Designing a minibinder for an ArsR family regulator

The target is an ArsR family transcriptional regulator from Candidatus Aenigmatarchaeota archaeon.

Target sequence: MKPNEYLDEISYLFASSLSRKILIAIDILSFTTPTVIAKIIKTSPSNVSTKLIKLREKGLVVCLTPERKKGRIYGLTKKGEYVIKFFDGYKAELNLNRELFEIKYVGSKIKRL

Starting binder: QSFSERYALIKQLYVQAGYSPDFVRMLLSEVRAGASAREILEATRRFLRENAGESNDLIAEMFDSEELIEYWLRRVRRQ

Structure prediction before any mutation:
């Protein structure tokens, strides 16, 4: 039954806001590094890396640069792309600093609410 | 237009992560103009040669090869 596909992964993401934010950041940026994610969601790179191990084990992310020792880049798998669609309403979790950034950087193109 | 809103969000997140605003503006302008991955790689390398900045290592790490940029472009251009 397709609506119940990947129920374990979806349940995990409901239970872990940090893992959910990491996956959403990768989805928006297409690919990124633990350091970039950590700056976006305001946590340590080590916390991000620990969650990326779990997300990779669940088949939701893939390392695109496995040969690197530093600055490894992660993207979503096709499974990750499917699963994250159940969390489209959670993108606001990443926009905490949107107002300050949009006023300073993009304000001429996107008006304040 | 949701296209403009998506790119504004990408721009916000990159700048929040510490990328140069000038680099992000150039990058997204190239994407909107239909630039190829090779053209973006060349523009990125030119930017890094012509600009000194704290985010240059971050830029070089992310936009390091035509293959990585092609992967990125395919997804940035999708909904």
């Amino acid at each position: 039954m397709k609506p119940n596909e990947y129920l374990d992964e979806i349940s995990y993401l409901f239970a872990s806001s940090l893992s959910r934010k990491i996956l959403i950041a990768i989805d928006i940026l297409s690919f990124t590094t633990p350091t970039v994610i950590a700056k976006i969601i305001k946590t340590s790179p080590s916390n991000v890396s620990t969650k990326l191990i779990k997300l990779r084990e669940k088949g939701l992310v893939v390392c695109l640069t496995p040969e690197r020792k530093k600055g490894r880049i992660y993207g979503l798998t096709k499974k990750g792309e499917y699963v994250i669609k159940f969390f489209d309403g959670y993108k606001a979790e990443l926009n905490l600093n949107r107002e300050l950034f949009e006023i300073k950087y993009v304000g001429s193109k996107i008006k304040r609410l | 237009q949701s296209f403009s809103e998506r790119y504004a969000l990408i721009k916000q997140l990159y700048v929040q992560a510490g990328y140069s605003p000038d680099f992000v503006r150039m990058l997204l302008s190239e994407v909107r103009a239909g630039a190829s991955a090779r053209e973006i790689l060349e523009a990125t390398r030119r930017f890094l040669r012509e600009n000194a900045g704290e985010s240059n290592d971050l830029i070089a790490e992310m936009f390091d090869s035509e293959e990585l940029i092609e992967y990125w472009l395919r997804r940035v251009r999708r909904q």

All structures and binding changes here are a computer model's predictions, not measurements.

What happens when the binder takes Leu13 to Tyr, Pro21 to Ala, Arg25 to His and Arg75 to Glu? Computed binding drops sharply. In helix 1, Tyr13 keeps leucine's contacts with target Ile28 and Ile40 but loses Leu29. In helix 5, a salt bridge to target Glu81 becomes a pairing of negative charges. Either could contribute, while the other mutations lie off the interface.

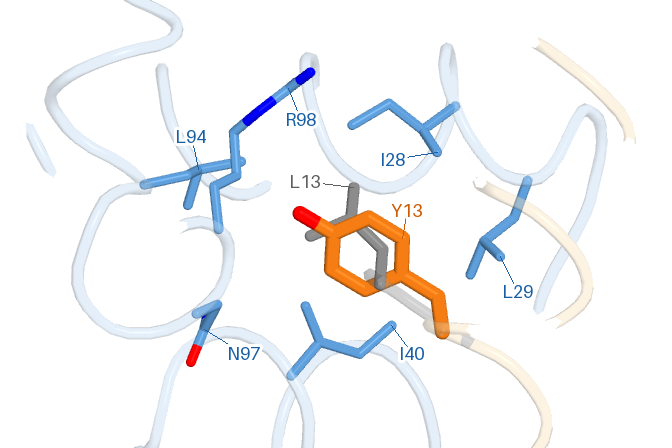
Leu13 to Tyr near target Ile28, Leu29 and Ile40, with the old side chain gray, the new one orange and target residues blue. Throughout, dashed lines are the polar contacts of just the one model drawn; only those that persist from model to model count as bonds in the text.

How do Ala8 to His, Lys11 to Glu and Asp22 to Ser compare? The prediction hardly moves, so the starting design remains the baseline. The binder shifts, but none of these positions in helices 1 and 2 holds a steady contact before or after.

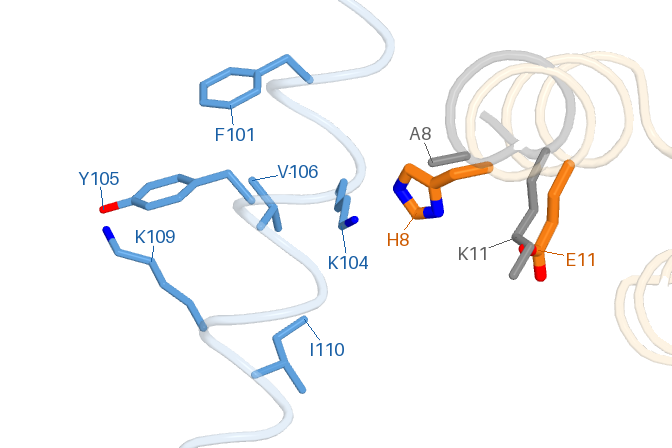
Ala8 to His and Lys11 to Glu, with target Phe101 and Tyr105.

What about Tyr14 to Leu, Ala17 to Ile and Met62 to Glu? Together they are expected to hurt. Leu14 loses tyrosine's contact with target Leu29, and Ile17 moves from target Val36 to Leu29. In helix 4, Glu62 puts a charge against target Phe31 and Ile73, greasy neighbours that probably suit methionine better.

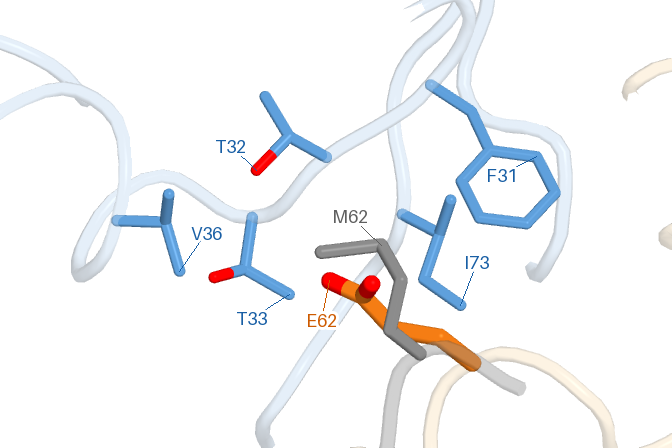
Met62 to Glu among target Phe31, Thr32 and Ile73.

Do Gln12 to Tyr, Val15 to Ile, Pro21 to Ala and Arg25 to Ser matter? The model sees little difference. Tyr12 only grazes target Asn97, much as glutamine grazed nearby residues, and the rest make no lasting contact.

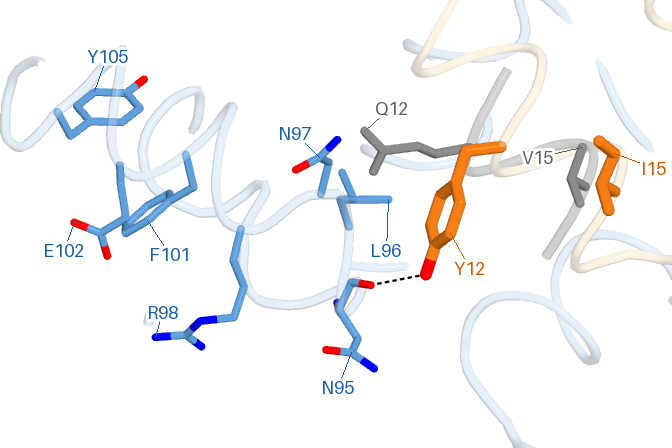
Gln12 to Tyr and Val15 to Ile, with target Asn97 and Phe101.

What does Arg25 to Asp do alone? Computed binding stays level. This helix 2 position is off the interface with either charge, although the binder shifts and its Gln12 reaches target Leu96 and Asn97.

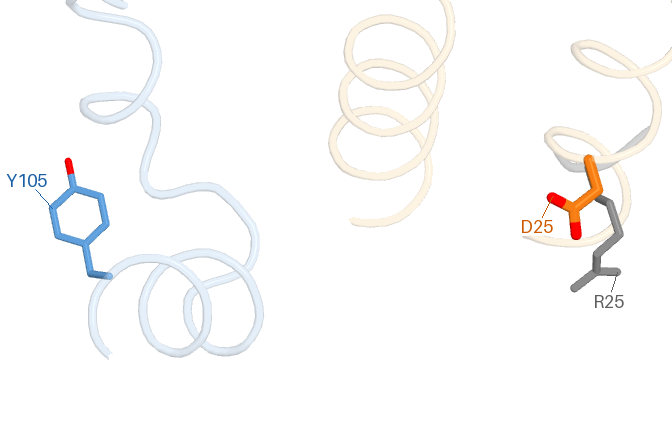
Arg25 to Asp, with target Tyr105.

Where do Ile10 to Met, Lys11 to Arg and Arg75 to Ile leave things? They finish about even in the prediction. Met10 gains packing on target Ile28 and Arg11 on target Tyr105, while Ile75 keeps target Ser30 but cannot form the salt bridge to Glu81. Gains and losses may cancel.

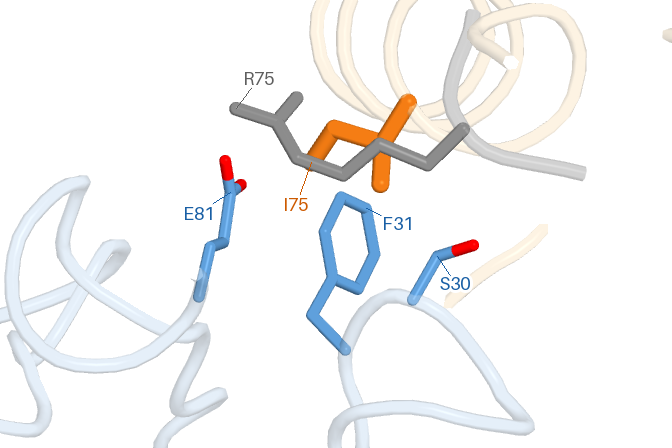
Arg75 to Ile beside target Ser30 and Glu81.

How does the binder fare with Tyr14 to Leu, Val15 to Ser, Asp22 to Gly and Leu68 to Met? It is far less likely to bind, by the model, which cannot place it reliably. Tyr14 had rested on target Leu29, and Leu68, in helix 5, on target Phe31, Thr65 and Ile73. Disturbing both patches may be responsible, though there are no new contacts to check.

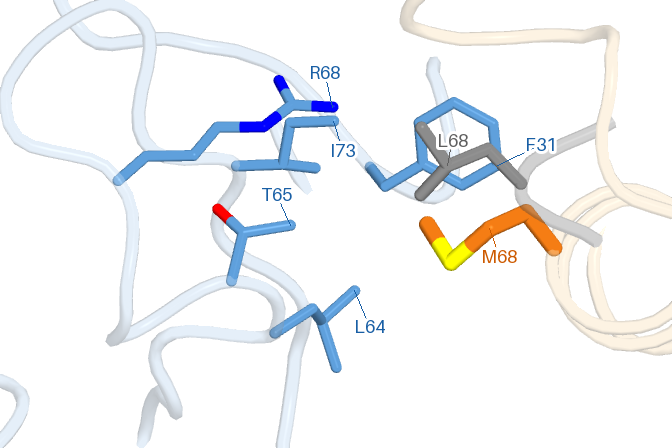
Leu68 to Met, with target Phe31, Thr65 and Ile73.

What comes of Trp72 to Met? Computed binding goes up, and this becomes the baseline. Methionine keeps helix 5 against target Ser30 and Phe31 but gives up tryptophan's hydrogen bond to the Leu29 backbone. Binder Tyr14 takes over that bond, while Leu9 reaches target Lys91 and Leu13 reaches Leu94. The slimmer, flexible side chain seems to let helix 1 settle differently, despite lost contacts with target Val36 and Arg68.

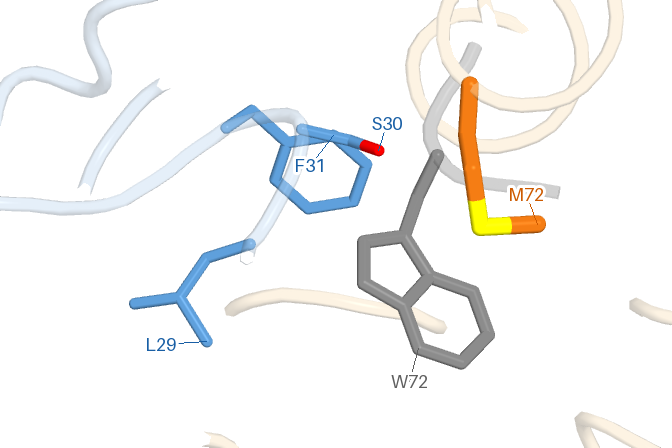
Trp72 to Met against target Leu29, Ser30 and Phe31.

And Leu9 to Glu on this baseline? It comes out behind in the prediction. The helix 1 glutamate forms a salt bridge with target Lys91 and touches Leu96, but loses leucine's packing on Ile28. Binder Leu13 also leaves target Leu94, and the Tyr14 hydrogen bond disappears. Here the charge pair apparently fails to cover those losses.

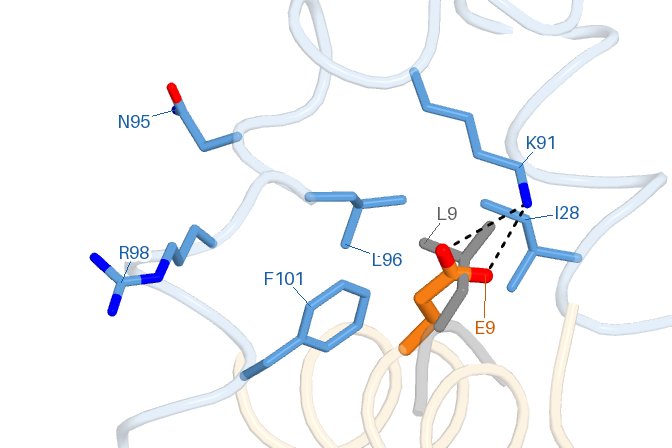
Leu9 to Glu among target Ile28, Lys91 and Leu96.

Does Phe3 to Leu change anything? Predicted binding is essentially unchanged, and Phe3 stays. Neither side chain, near the start of helix 1, steadily touches the target.

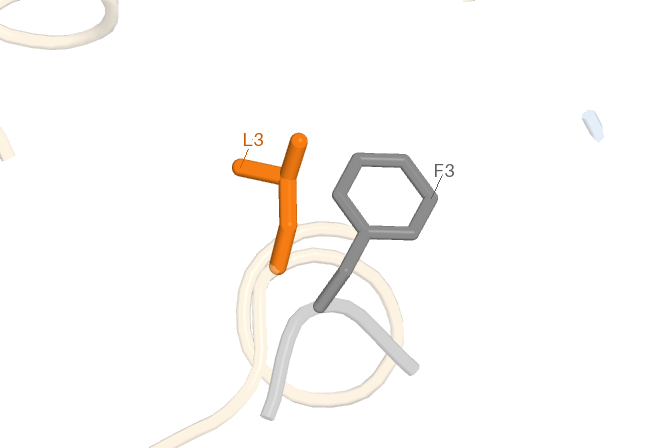
Phe3 to Leu, with no target residue close enough to draw.

What is the effect of Val76 to Leu? The model rates it on a par with the baseline. Both residues merely brush target Ser30 from helix 5, so the extra carbon has little to grip.

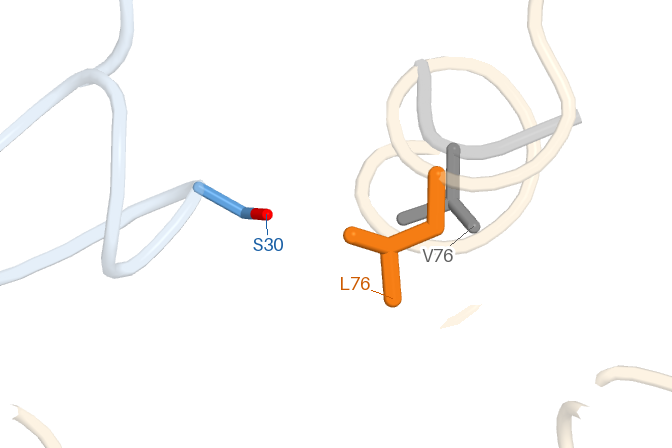
Val76 to Leu near target Ser30, with the old binder laid onto the new pose.

How do Glu61 to Lys, Met62 to Ile and Leu68 to Glu play out? Computed binding falls steeply, and no dependable arrangement emerges. Met62 and Leu68 had both covered target Phe31 and Ile73, where a carboxylate would probably be costly to bury. Lys61 might also repel target Arg68, but the effects cannot be separated.

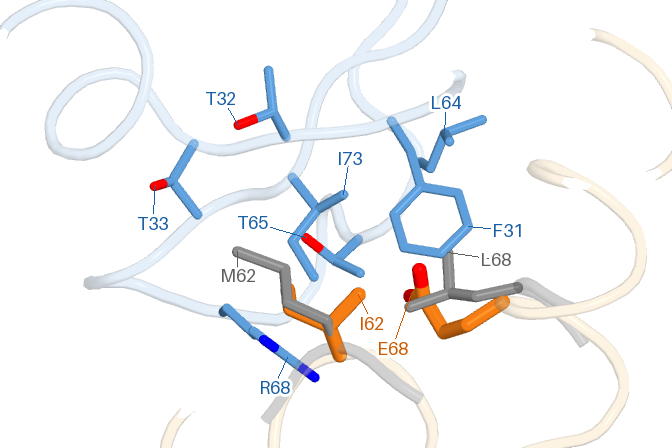
Met62 to Ile and Leu68 to Glu around target Phe31 and Ile73, with the variant laid onto the earlier design's pose.

What follows from Gln1 to Arg, Leu9 to Asp, Ala17 to Ile and Leu58 to Ile? This step is expected to hurt badly. Arg1, at the binder's tip, brings a positive charge near target Lys91. Asp9 loses both Ile28 and Lys91 on the target, perhaps because it is too short. Ile17 adds target Val36 to its Ile40 contact, while position 58 still only skims Val36.

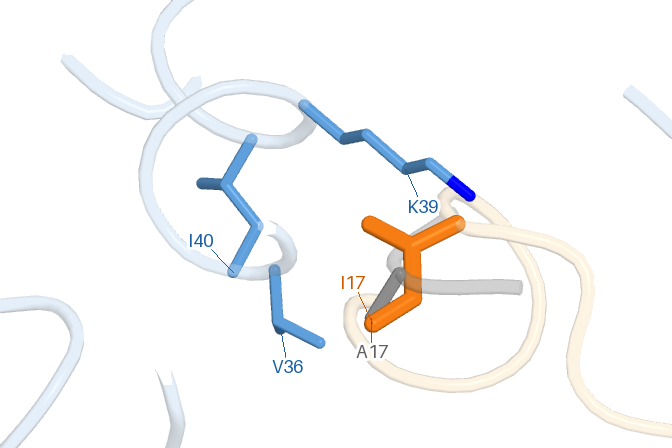
Ala17 to Ile by target Val36 and Ile40, with the old binder laid onto the new pose.

What if Leu9 to Glu comes with Ile10 to Ala and Tyr19 to Phe? The trio comes out ahead in the prediction and is carried forward. This time Glu9 bridges to target Lys91 while keeping Ile28 and adding Leu96. Phe19, in the loop after helix 1, packs on target Val36, which tyrosine had left, and Ala10 makes only glancing contact. Since Glu9 alone fared worse, its companions appear to matter, though their shares are unknown.

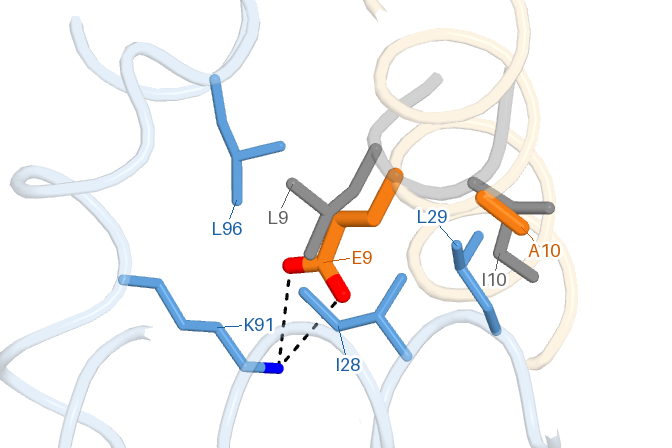
Leu9 to Glu and Ile10 to Ala by target Ile28 and Lys91, with the old binder laid onto the new pose.

How about Ala8 to Gly, Gln12 to Met, Tyr14 to Gln and Arg75 to Lys? Computed binding goes down a long way. Met12 trades hydrogen bonds to the backbone of target Asn95 and Asn97 for packing on Arg98 and Phe101, and Gln14 scarcely reaches target Leu29. Lys75 keeps the salt bridge to target Glu81 but loses arginine's bonds to Asp27 and Ser30. Gly8 may also loosen helix 1.

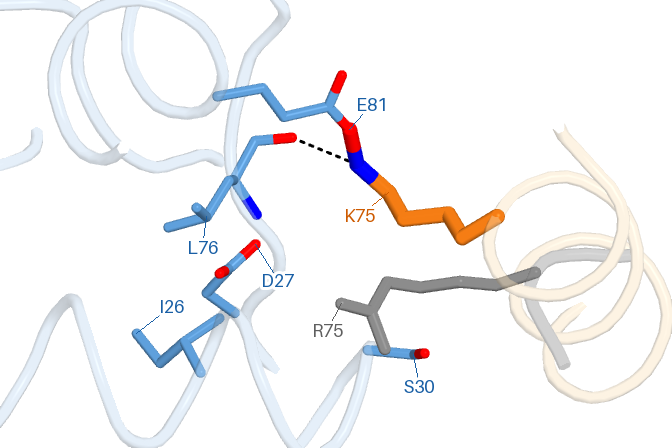
Arg75 to Lys among target Asp27, Ser30 and Glu81.

What do Val15 to Leu, Gln16 to Ala, Ser29 to Gly and Val76 to Leu bring? The binder is more likely to bind, by the model, and all four join the baseline. Their own contacts do not explain it: Ala16, in helix 1, just grazes target Lys39, as glutamine did, and the others make no steady contact. The benefit may be indirect, as binder Leu13 gains target Ala25, Met62 gains Val36 and Tyr71 gains Ser30.

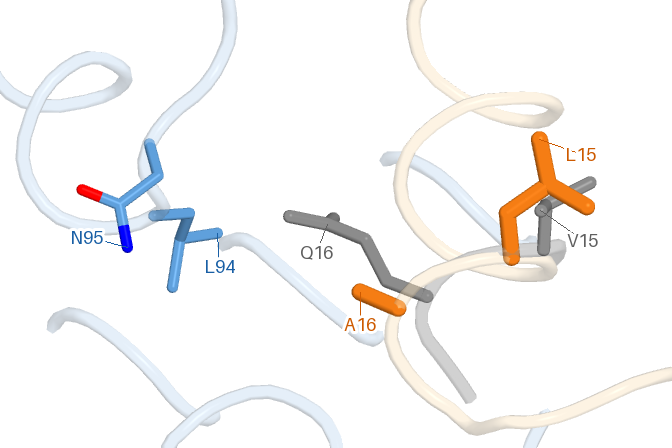
Gln16 to Ala and Val15 to Leu, with target Leu94 and Asn95.

Do Glu5 to Gln, Ala17 to Gly and Leu58 to Ile shift the balance? The prediction is much the same. Gly17 loses its hold on target Ile40, but binder Ala16 picks it up, possibly compensating. In helix 4, Ile58 swaps target Lys39 for Val36, while position 5 stays clear of the interface.

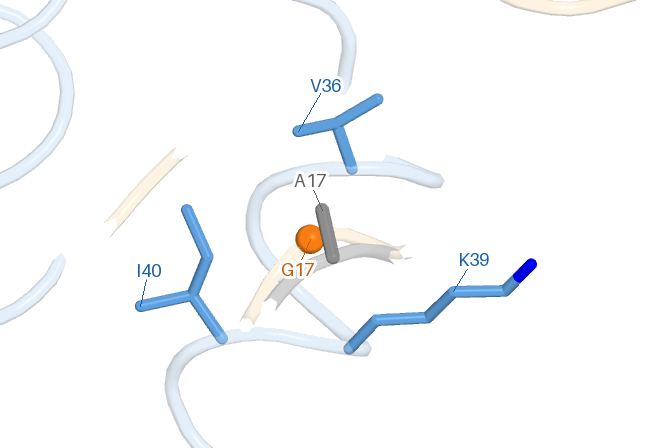
Ala17 to Gly near target Val36, Lys39 and Ile40.

What results from Glu30 to Met, Asn51 to His, Leu58 to Met and Gln79 to Asn? Computed binding holds steady, and the baseline stands. Only Met58 steadily meets the target, adding Val36 to leucine's Lys39 contact. Binder Asp64 gains a salt bridge to target Arg68, while Glu61 loses some packing.

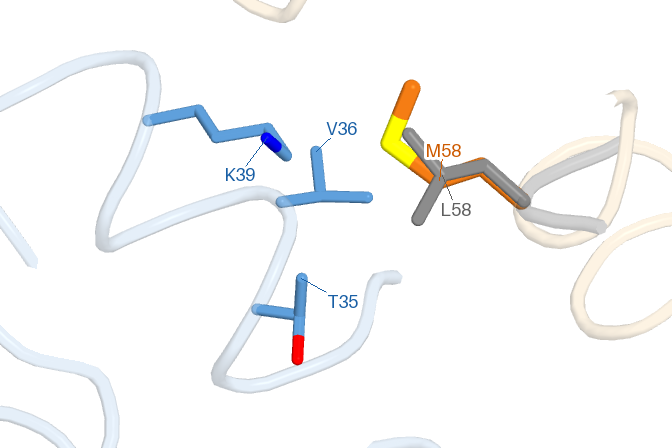
Leu58 to Met beside target Val36 and Lys39.

The best design overall carries Leu9 to Glu, Ile10 to Ala, Val15 to Leu, Gln16 to Ala, Tyr19 to Phe, Ser29 to Gly, Trp72 to Met and Val76 to Leu. It comes out far ahead of the start in the prediction, with a confidently modelled interface.

Final binder: QSFSERYAEAKQLYLAAGFSPDFVRMLLGEVRAGASAREILEATRRFLRENAGESNDLIAEMFDSEELIEYMLRRLRRQ

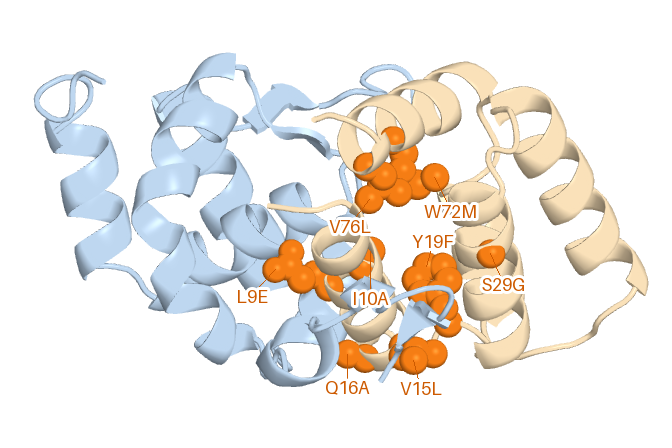
The final complex, with the target pale blue, the binder pale orange and side chains that differ from the start as orange spheres.

The predictions favor hydrophobic cover over two patches of this target. On one, binder Leu13 sits among target Ile28, Leu29, Ile40 and Leu94, flanked by aromatic Tyr14 on Leu29, small Ala17 on Ile40 and Phe19 on Val36. On the other, binder Met62, Phe63, Leu68 and Met72 surround target Phe31. The clearest single lesson is that flexible methionine is favored over tryptophan at binder position 72.

Around these patches, the favored design has polar partners: binder Arg75 for target Asp27, Ser30 and Glu81, Gln12 for the Asn97 backbone, and Glu9 for Lys91, though glutamate comes out ahead only in the combination that preserves its Ile28 packing. The predictions argue against acids at binder positions 62, 68 and 75, aspartate at 9 and replacing Tyr14, with the caveat that each was tried only alongside other mutations.